Biochemist: How does the starting nanobody sit on its target, a heavy-metal-associated domain-containing protein from Blautia sp.?

The target sequence is NKTLVKVTVNVEGMMCGHCEAHVNKAIQAAFGAEDVVSSHENGTTVFSVPEKVDEAKVEEVIKEAGYEFKGITQE

The starting design is QVQLQESGGGLVQPGGSLRLSCAASGSDISFLVLGWYRQDPGKGRELVALINHMGFTNYAGSVKGRFTISRDNAKNTVYLEMSSLKPEDTAVYYCNARDYDSDYGYDDFWGQGTQVTVSS

Co-folded model of the target and the binder:
Amino acid sequence: NKTLVKVTVNVEGMMCGHCEAHVNKAIQAAFGAEDVVSSHENGTTVFSVPEKVDEAKVEEVIKEAGYEFKGITQE
Amino acid sequence: QVQLQESGGGLVQPGGSLRLSCAASGSDISFLVLGWYRQDPGKGRELVALINHMGFTNYAGSVKGRFTISRDNAKNTVYLEMSSLKPEDTAVYYCNARDYDSDYGYDDFWGQGTQVTVSS
Repeated sequence: NKTLVKVTVNVEGMMCGHCEAHVNKAIQAAFGAEDVVSSHENGTTVFSVPEKVDEAKVEEVIKEAGYEFKGITQE
Repeated sequence: QVQLQESGGGLVQPGGSLRLSCAASGSDISFLVLGWYRQDPGKGRELVALINHMGFTNYAGSVKGRFTISRDNAKNTVYLEMSSLKPEDTAVYYCNARDYDSDYGYDDFWGQGTQVTVSS
């Protein structure tokens, strides 16, 4: 079983499910992740990748989707 | 689906102001994420300003406080108010519309670009 890196991004500005879908699709397009889950209630976007992602790239992707990047954890 | 046409570019002196407009046709912009990007020759496009469907805005650090993006959904138009212009703002400015109502990821639509030149 290959260990995946779990990426949790803190995102402000998501107000509804439509916002969650936008962020999911932005992350999918950028990193190829198919399991992206965004929650406006928690202010998070979570996805899994085979190797750590460039954190500056994640910030750029969130900003280009129209939301505010507040932090990132990769484990 | 959406066609974008920029206007308002030109030659301006340092410290001057310009207003760029981007008229959309073919689709309603209300749910699109709208933005202005700029590009120097031989370089990639850089995000300048963005406004999402909820009205939240993002700006490049180099333009924050000097540029203002706005949208008028009734006129199907997005604007960029540019003030305190500097020579380093010289670029081709492109209007972008991003549609997340797509089968995969999103679709980007671009205008043809308008030249902004800041020079004495």

Structural biologist: It binds through CDR2 and CDR3 in the model. All structures and outcomes here are predictions, with no measurements behind them. Numbering runs sequentially along each chain.

In CDR2, Leu50, His53 and Met54 rest against the target, while Asn52 and Asn58 hydrogen-bond to its backbone. CDR3 lays Tyr100, Tyr104 and Tyr106 along a target helix, from His22 to Ala29.

Biochemist: The first step is p.Tyr106Phe, at a binder ring touching target Ala26 and Ala29. Where does it land relative to the start?

Structural biologist: On par in the predictions, so the start remains the running best. Phenylalanine covers both alanines too, suggesting the hydroxyl adds little.

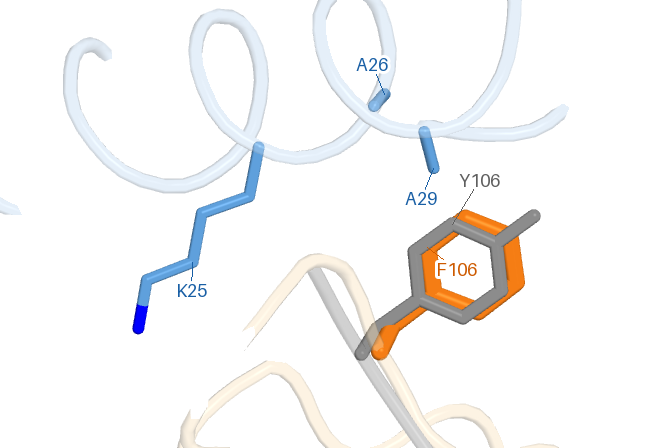
The p.Tyr106Phe site, with the old side chain gray, the new one orange, and target Lys25, Ala26 and Ala29 blue. These views use one predicted model apiece and draw its polar contacts as dashes; the discussion ignores those that don't recur across predictions.

Biochemist: Binder Ser102 hydrogen-bonds to target Lys25 through its backbone. How would p.Ser102His change the interaction?

Structural biologist: No real change is predicted, and serine stays. Histidine makes the same bond, which plausibly needs only the main chain.

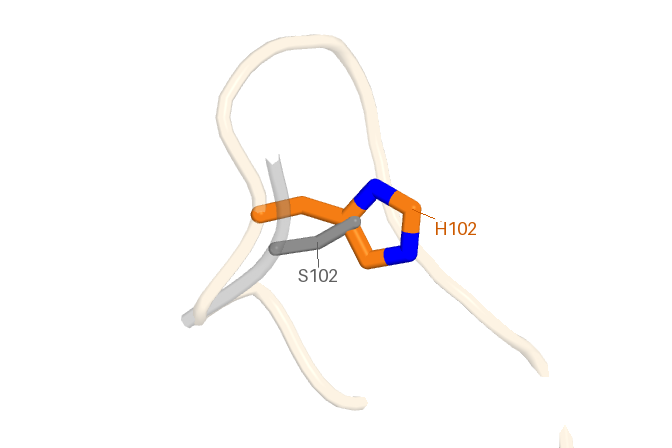
The p.Ser102His site, with no target residue near enough to draw.

Biochemist: Binder Arg98 only grazes target Glu64. Explain briefly how p.Arg98Phe changes binding.

Structural biologist: It erodes predicted binding. The variant cannot be placed reliably, but losing a positive charge near the glutamate may matter.

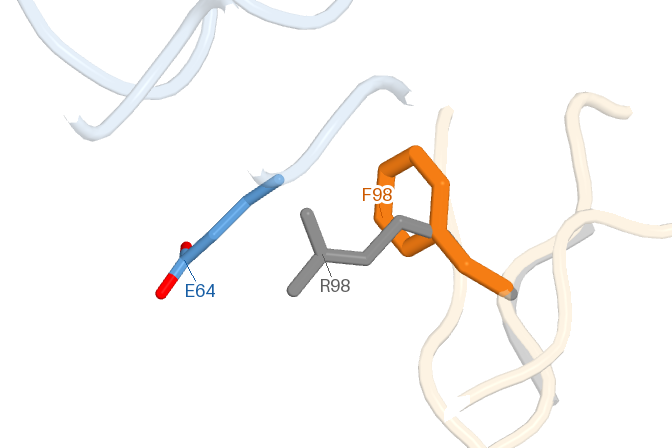
The p.Arg98Phe variant laid onto the earlier pose, beside target Glu64.

Biochemist: And where does p.Arg98Tyr, replacing that same arginine, land relative to the running best?

Structural biologist: Below it, as computed, and again its placement is uncertain. Neither ring seems to substitute for a flexible, charged side chain, so arginine stays.

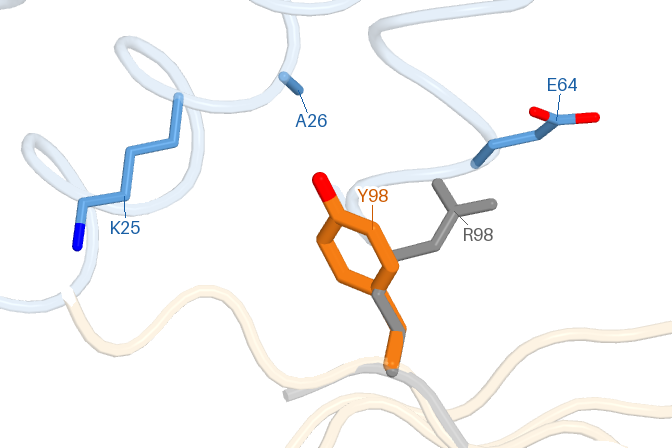
The p.Arg98Tyr variant laid onto the earlier pose, with target Lys25, Ala26 and Glu64.

Biochemist: Back to binder Ser102 and its backbone bond to target Lys25. What would p.Ser102Pro do to the interaction?

Structural biologist: It is expected to weaken it. No dependable pose emerges. Unlike serine and histidine, proline lacks an amide hydrogen and restricts the backbone, so it may distort the loop.

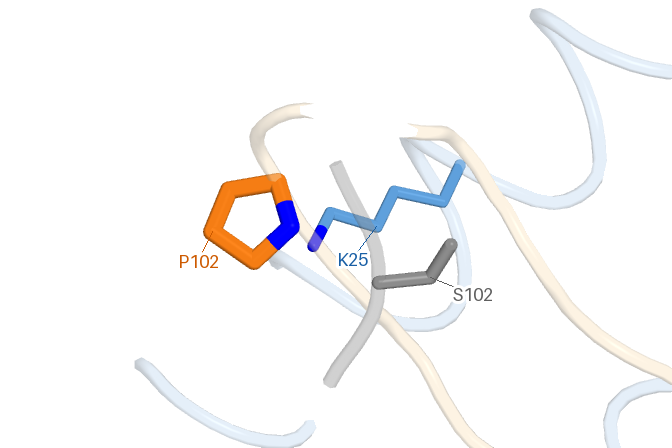
The p.Ser102Pro variant laid onto the earlier pose, near target Lys25.

Biochemist: Binder Tyr100 lies against target His22, Lys25 and Ala26, and its backbone bonds to that lysine. How does p.Tyr100Arg change binding?

Structural biologist: It reduces modelled binding, leaving the new contacts unclear. Arginine probably covers the helix less well than a ring, and may be repelled by the lysine.

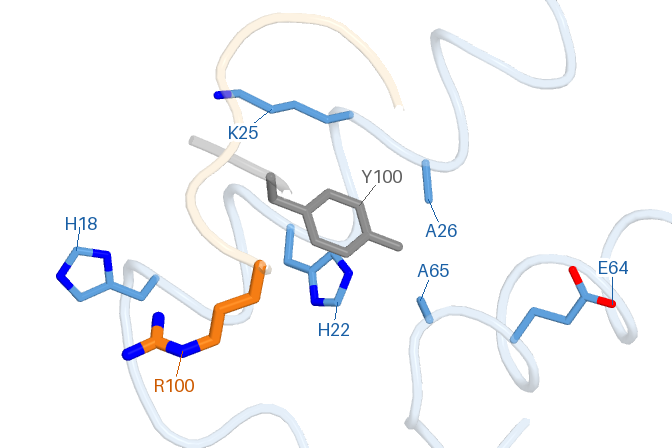
The p.Tyr100Arg site, with target His18, His22, Lys25, Ala26, Glu64 and Ala65.

Biochemist: Binder Leu50 leans on target Glu64. Where does p.Leu50His fall?

Structural biologist: Predictions put it below the running best, which is still the start. Its geometry is unresolved, but a rigid polar ring may fit this spot less well than leucine.

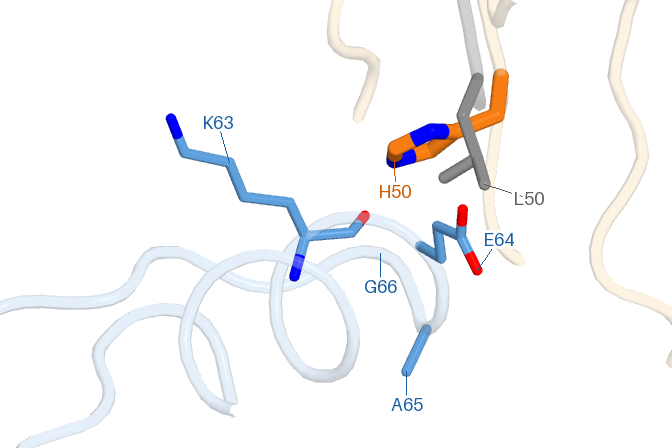
The p.Leu50His site, with target Lys63, Glu64, Ala65 and Gly66.

Biochemist: Binder His53 touches target His18 and His22. How would p.His53Leu change the interaction?

Structural biologist: It is predicted to strengthen it, and this becomes the running best. Leucine keeps both contacts and adds target Cys19, so a nonpolar side chain seems to suit the patch. Binder Phe31 now touches target His18 and makes a backbone hydrogen bond to target His22, while binder Val33 meets target Ala65. In exchange, binder Gly105 loses its bond to target Gln28, and binder Tyr106 leaves target Ala26.

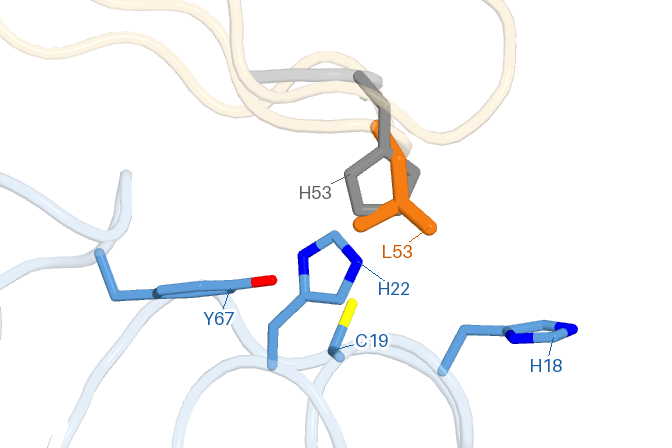
The p.His53Leu site, with target His18, Cys19, His22 and Tyr67.

Biochemist: With binder Val33 now against target Ala65, explain what p.Val33Gln does to binding.

Structural biologist: It lowers computed binding. There is no trustworthy pose to inspect, though glutamine may be too long for this CDR1 position.

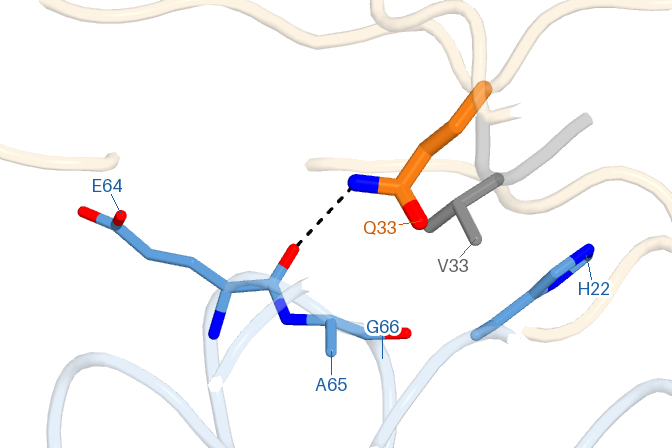
The p.Val33Gln site, with target His22, Glu64, Ala65 and Gly66.

Biochemist: Binder Tyr104 rests on target Gln28. Where does p.Tyr104Arg land against the running best?

Structural biologist: About level in the predictions, so tyrosine stays. Arginine finds no lasting partner, and binder Asn58 loses its bond to the backbone of target Lys63. Apparently neither lost contact is critical.

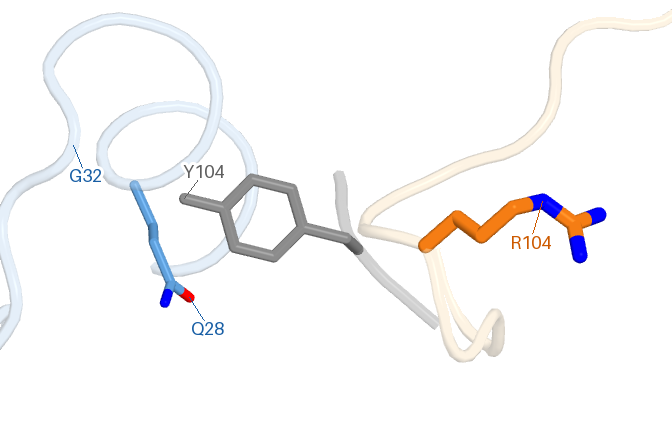
The p.Tyr104Arg site, with target Gln28 and Gly32.

Biochemist: Binder Asp101 just brushes target Lys25. How would p.Asp101Asn affect the interaction?

Structural biologist: By prediction it likely wouldn't, and it is not kept. Asparagine stays equally marginal, and binder Asn58 again loses its bond to target Lys63. The aspartate's charge seems to contribute little.

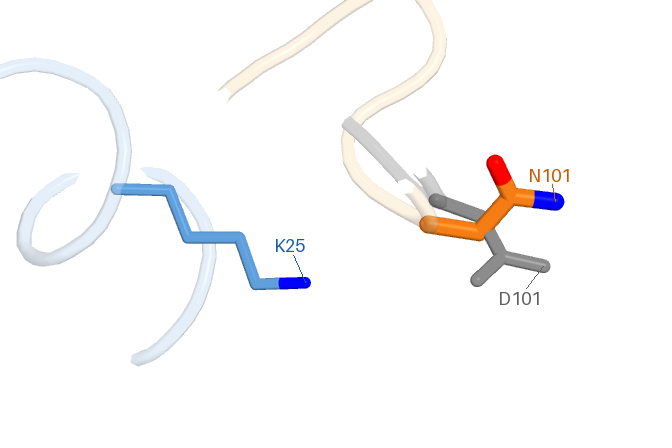
The p.Asp101Asn site, with target Lys25.

Biochemist: Binder Leu53 covers target His18, Cys19 and His22. Briefly, how does p.Leu53Pro change binding?

Structural biologist: It erodes predicted binding, and the docking becomes uncertain. Proline may both fall short of that patch and bend CDR2 unfavorably.

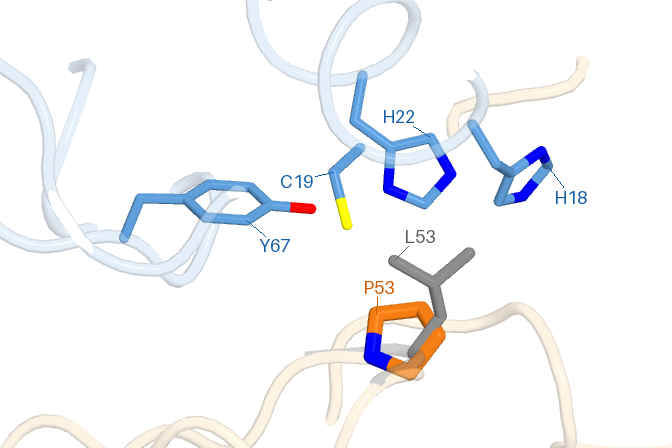
The p.Leu53Pro site, with target His18, Cys19, His22 and Tyr67.

Biochemist: The next step, p.Leu50Phe, revisits the binder leucine against target Glu64. Where does it land?

Structural biologist: Far below the running best, as modelled, with no reliable placement. Histidine and phenylalanine both lose here, which suggests a problem of ring shape or bulk more than polarity.

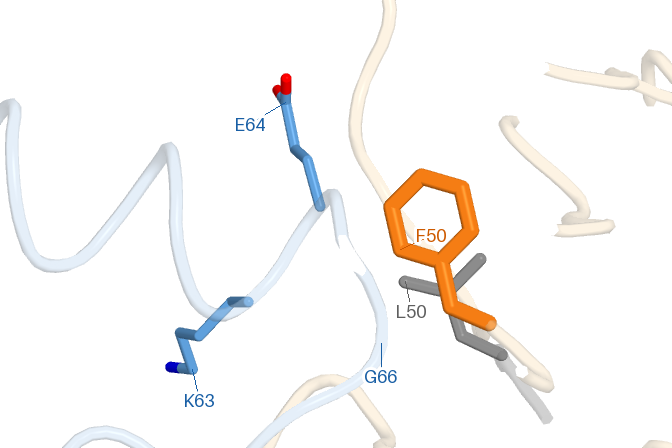
The p.Leu50Phe site, with target Lys63, Glu64 and Gly66.

Biochemist: Binder Tyr100 now contacts target Ala65 as well as His22, Lys25 and Ala26. How would p.Tyr100Phe change the interaction?

Structural biologist: It is predicted to strengthen it greatly, and joins Leu53 in the running best. The ring keeps those neighbors, and the backbone bond to target Lys25 survives. Binder Arg98 and Tyr104 gain hydrogen bonds to the backbones of target Glu64 and Gln28, respectively, and binder Gly105 regains its bond to that glutamine. Perhaps the hydroxyl is awkward to bury, and removing it lets CDR3 settle. A preference for a nonpolar ring would also fit the arginine result.

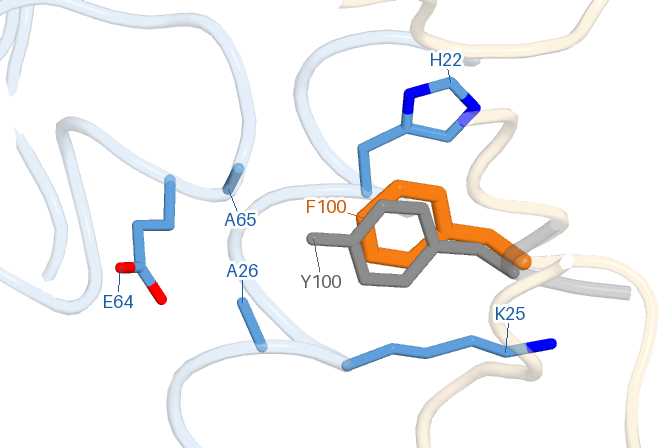
The p.Tyr100Phe site, with target His22, Lys25, Ala26, Glu64 and Ala65.

Biochemist: Binder Val33 still touches target Ala65. Explain how p.Val33Thr changes binding.

Structural biologist: It boosts computed binding and is carried forward. Threonine keeps the contact and adds a hydrogen bond to that alanine's backbone. Unlike glutamine, it offers a polar group at valine's size, which probably explains the difference. Binder Arg98 trades its bond to the backbone of target Glu64 for a salt bridge with that residue, while binder Asn58 loses its bond to target Lys63.

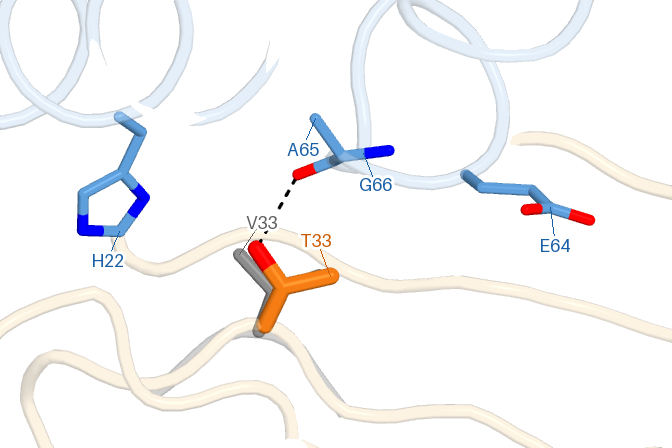
The p.Val33Thr site, with target His22, Glu64, Ala65 and Gly66.

Biochemist: Binder Asp107 has no persistent contact with the target. Where does p.Asp107Ser land relative to the running best?

Structural biologist: On par in the predictions, so aspartate stays. Serine finds no steady partner either, consistent with a position outside the interface.

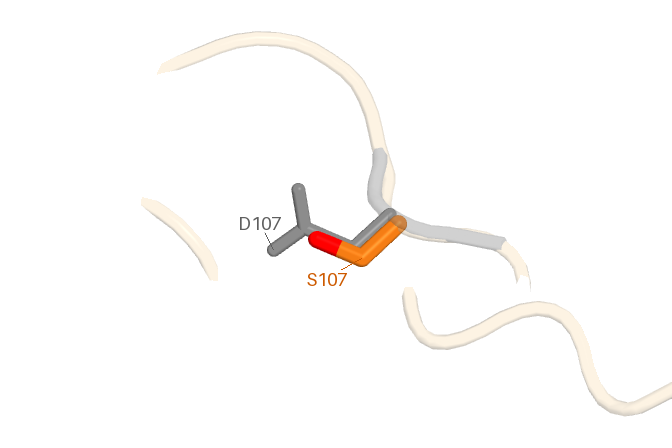
The p.Asp107Ser site, with no target residue near enough to draw.

Biochemist: Which design comes out best overall?

Structural biologist: The one carrying p.Val33Thr, p.His53Leu and p.Tyr100Phe. It is predicted to bind far better than the start, with a confidently modelled interface.

Its sequence is QVQLQESGGGLVQPGGSLRLSCAASGSDISFLTLGWYRQDPGKGRELVALINLMGFTNYAGSVKGRFTISRDNAKNTVYLEMSSLKPEDTAVYYCNARDFDSDYGYDDFWGQGTQVTVSS

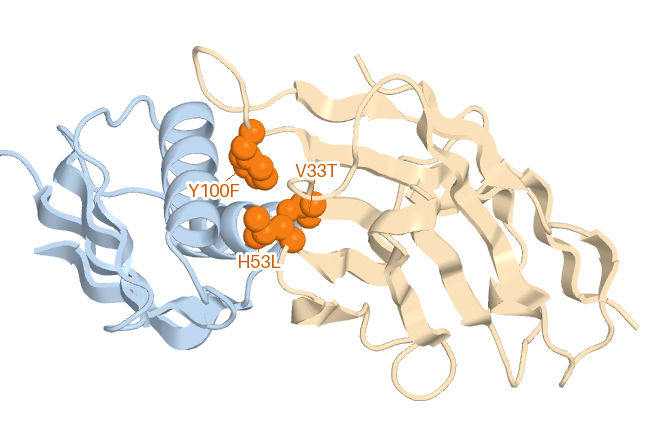
The whole final complex, with the target pale blue, the binder pale orange, and the side chains from p.Val33Thr, p.His53Leu and p.Tyr100Phe as orange spheres.

Biochemist: So what does this target want from a binder?

Structural biologist: The predictions favor nonpolar side chains against its helices: binder Leu53 on target His18, Cys19 and His22, and binder Phe100 among target His22, Lys25, Ala26 and Ala65. Nearby, they favor a small hydrogen-bonding residue at binder position 33 for the backbone of target Ala65, with the binder's aliphatic Leu50 and positive Arg98 beside target Glu64.

Around that core, binder Asn52 and Asn58 bond to the target's backbone, and binder Met54 and Phe56 cover the area around target Met15, though no step tests those four. Binder positions 101, 102, 104, 106 and 107 each tolerate a substitution without predicted gain.

In the binder, the predictions argue against aromatic rings at 50 or 98, proline at 53 or 102, glutamine at 33 and arginine at 100.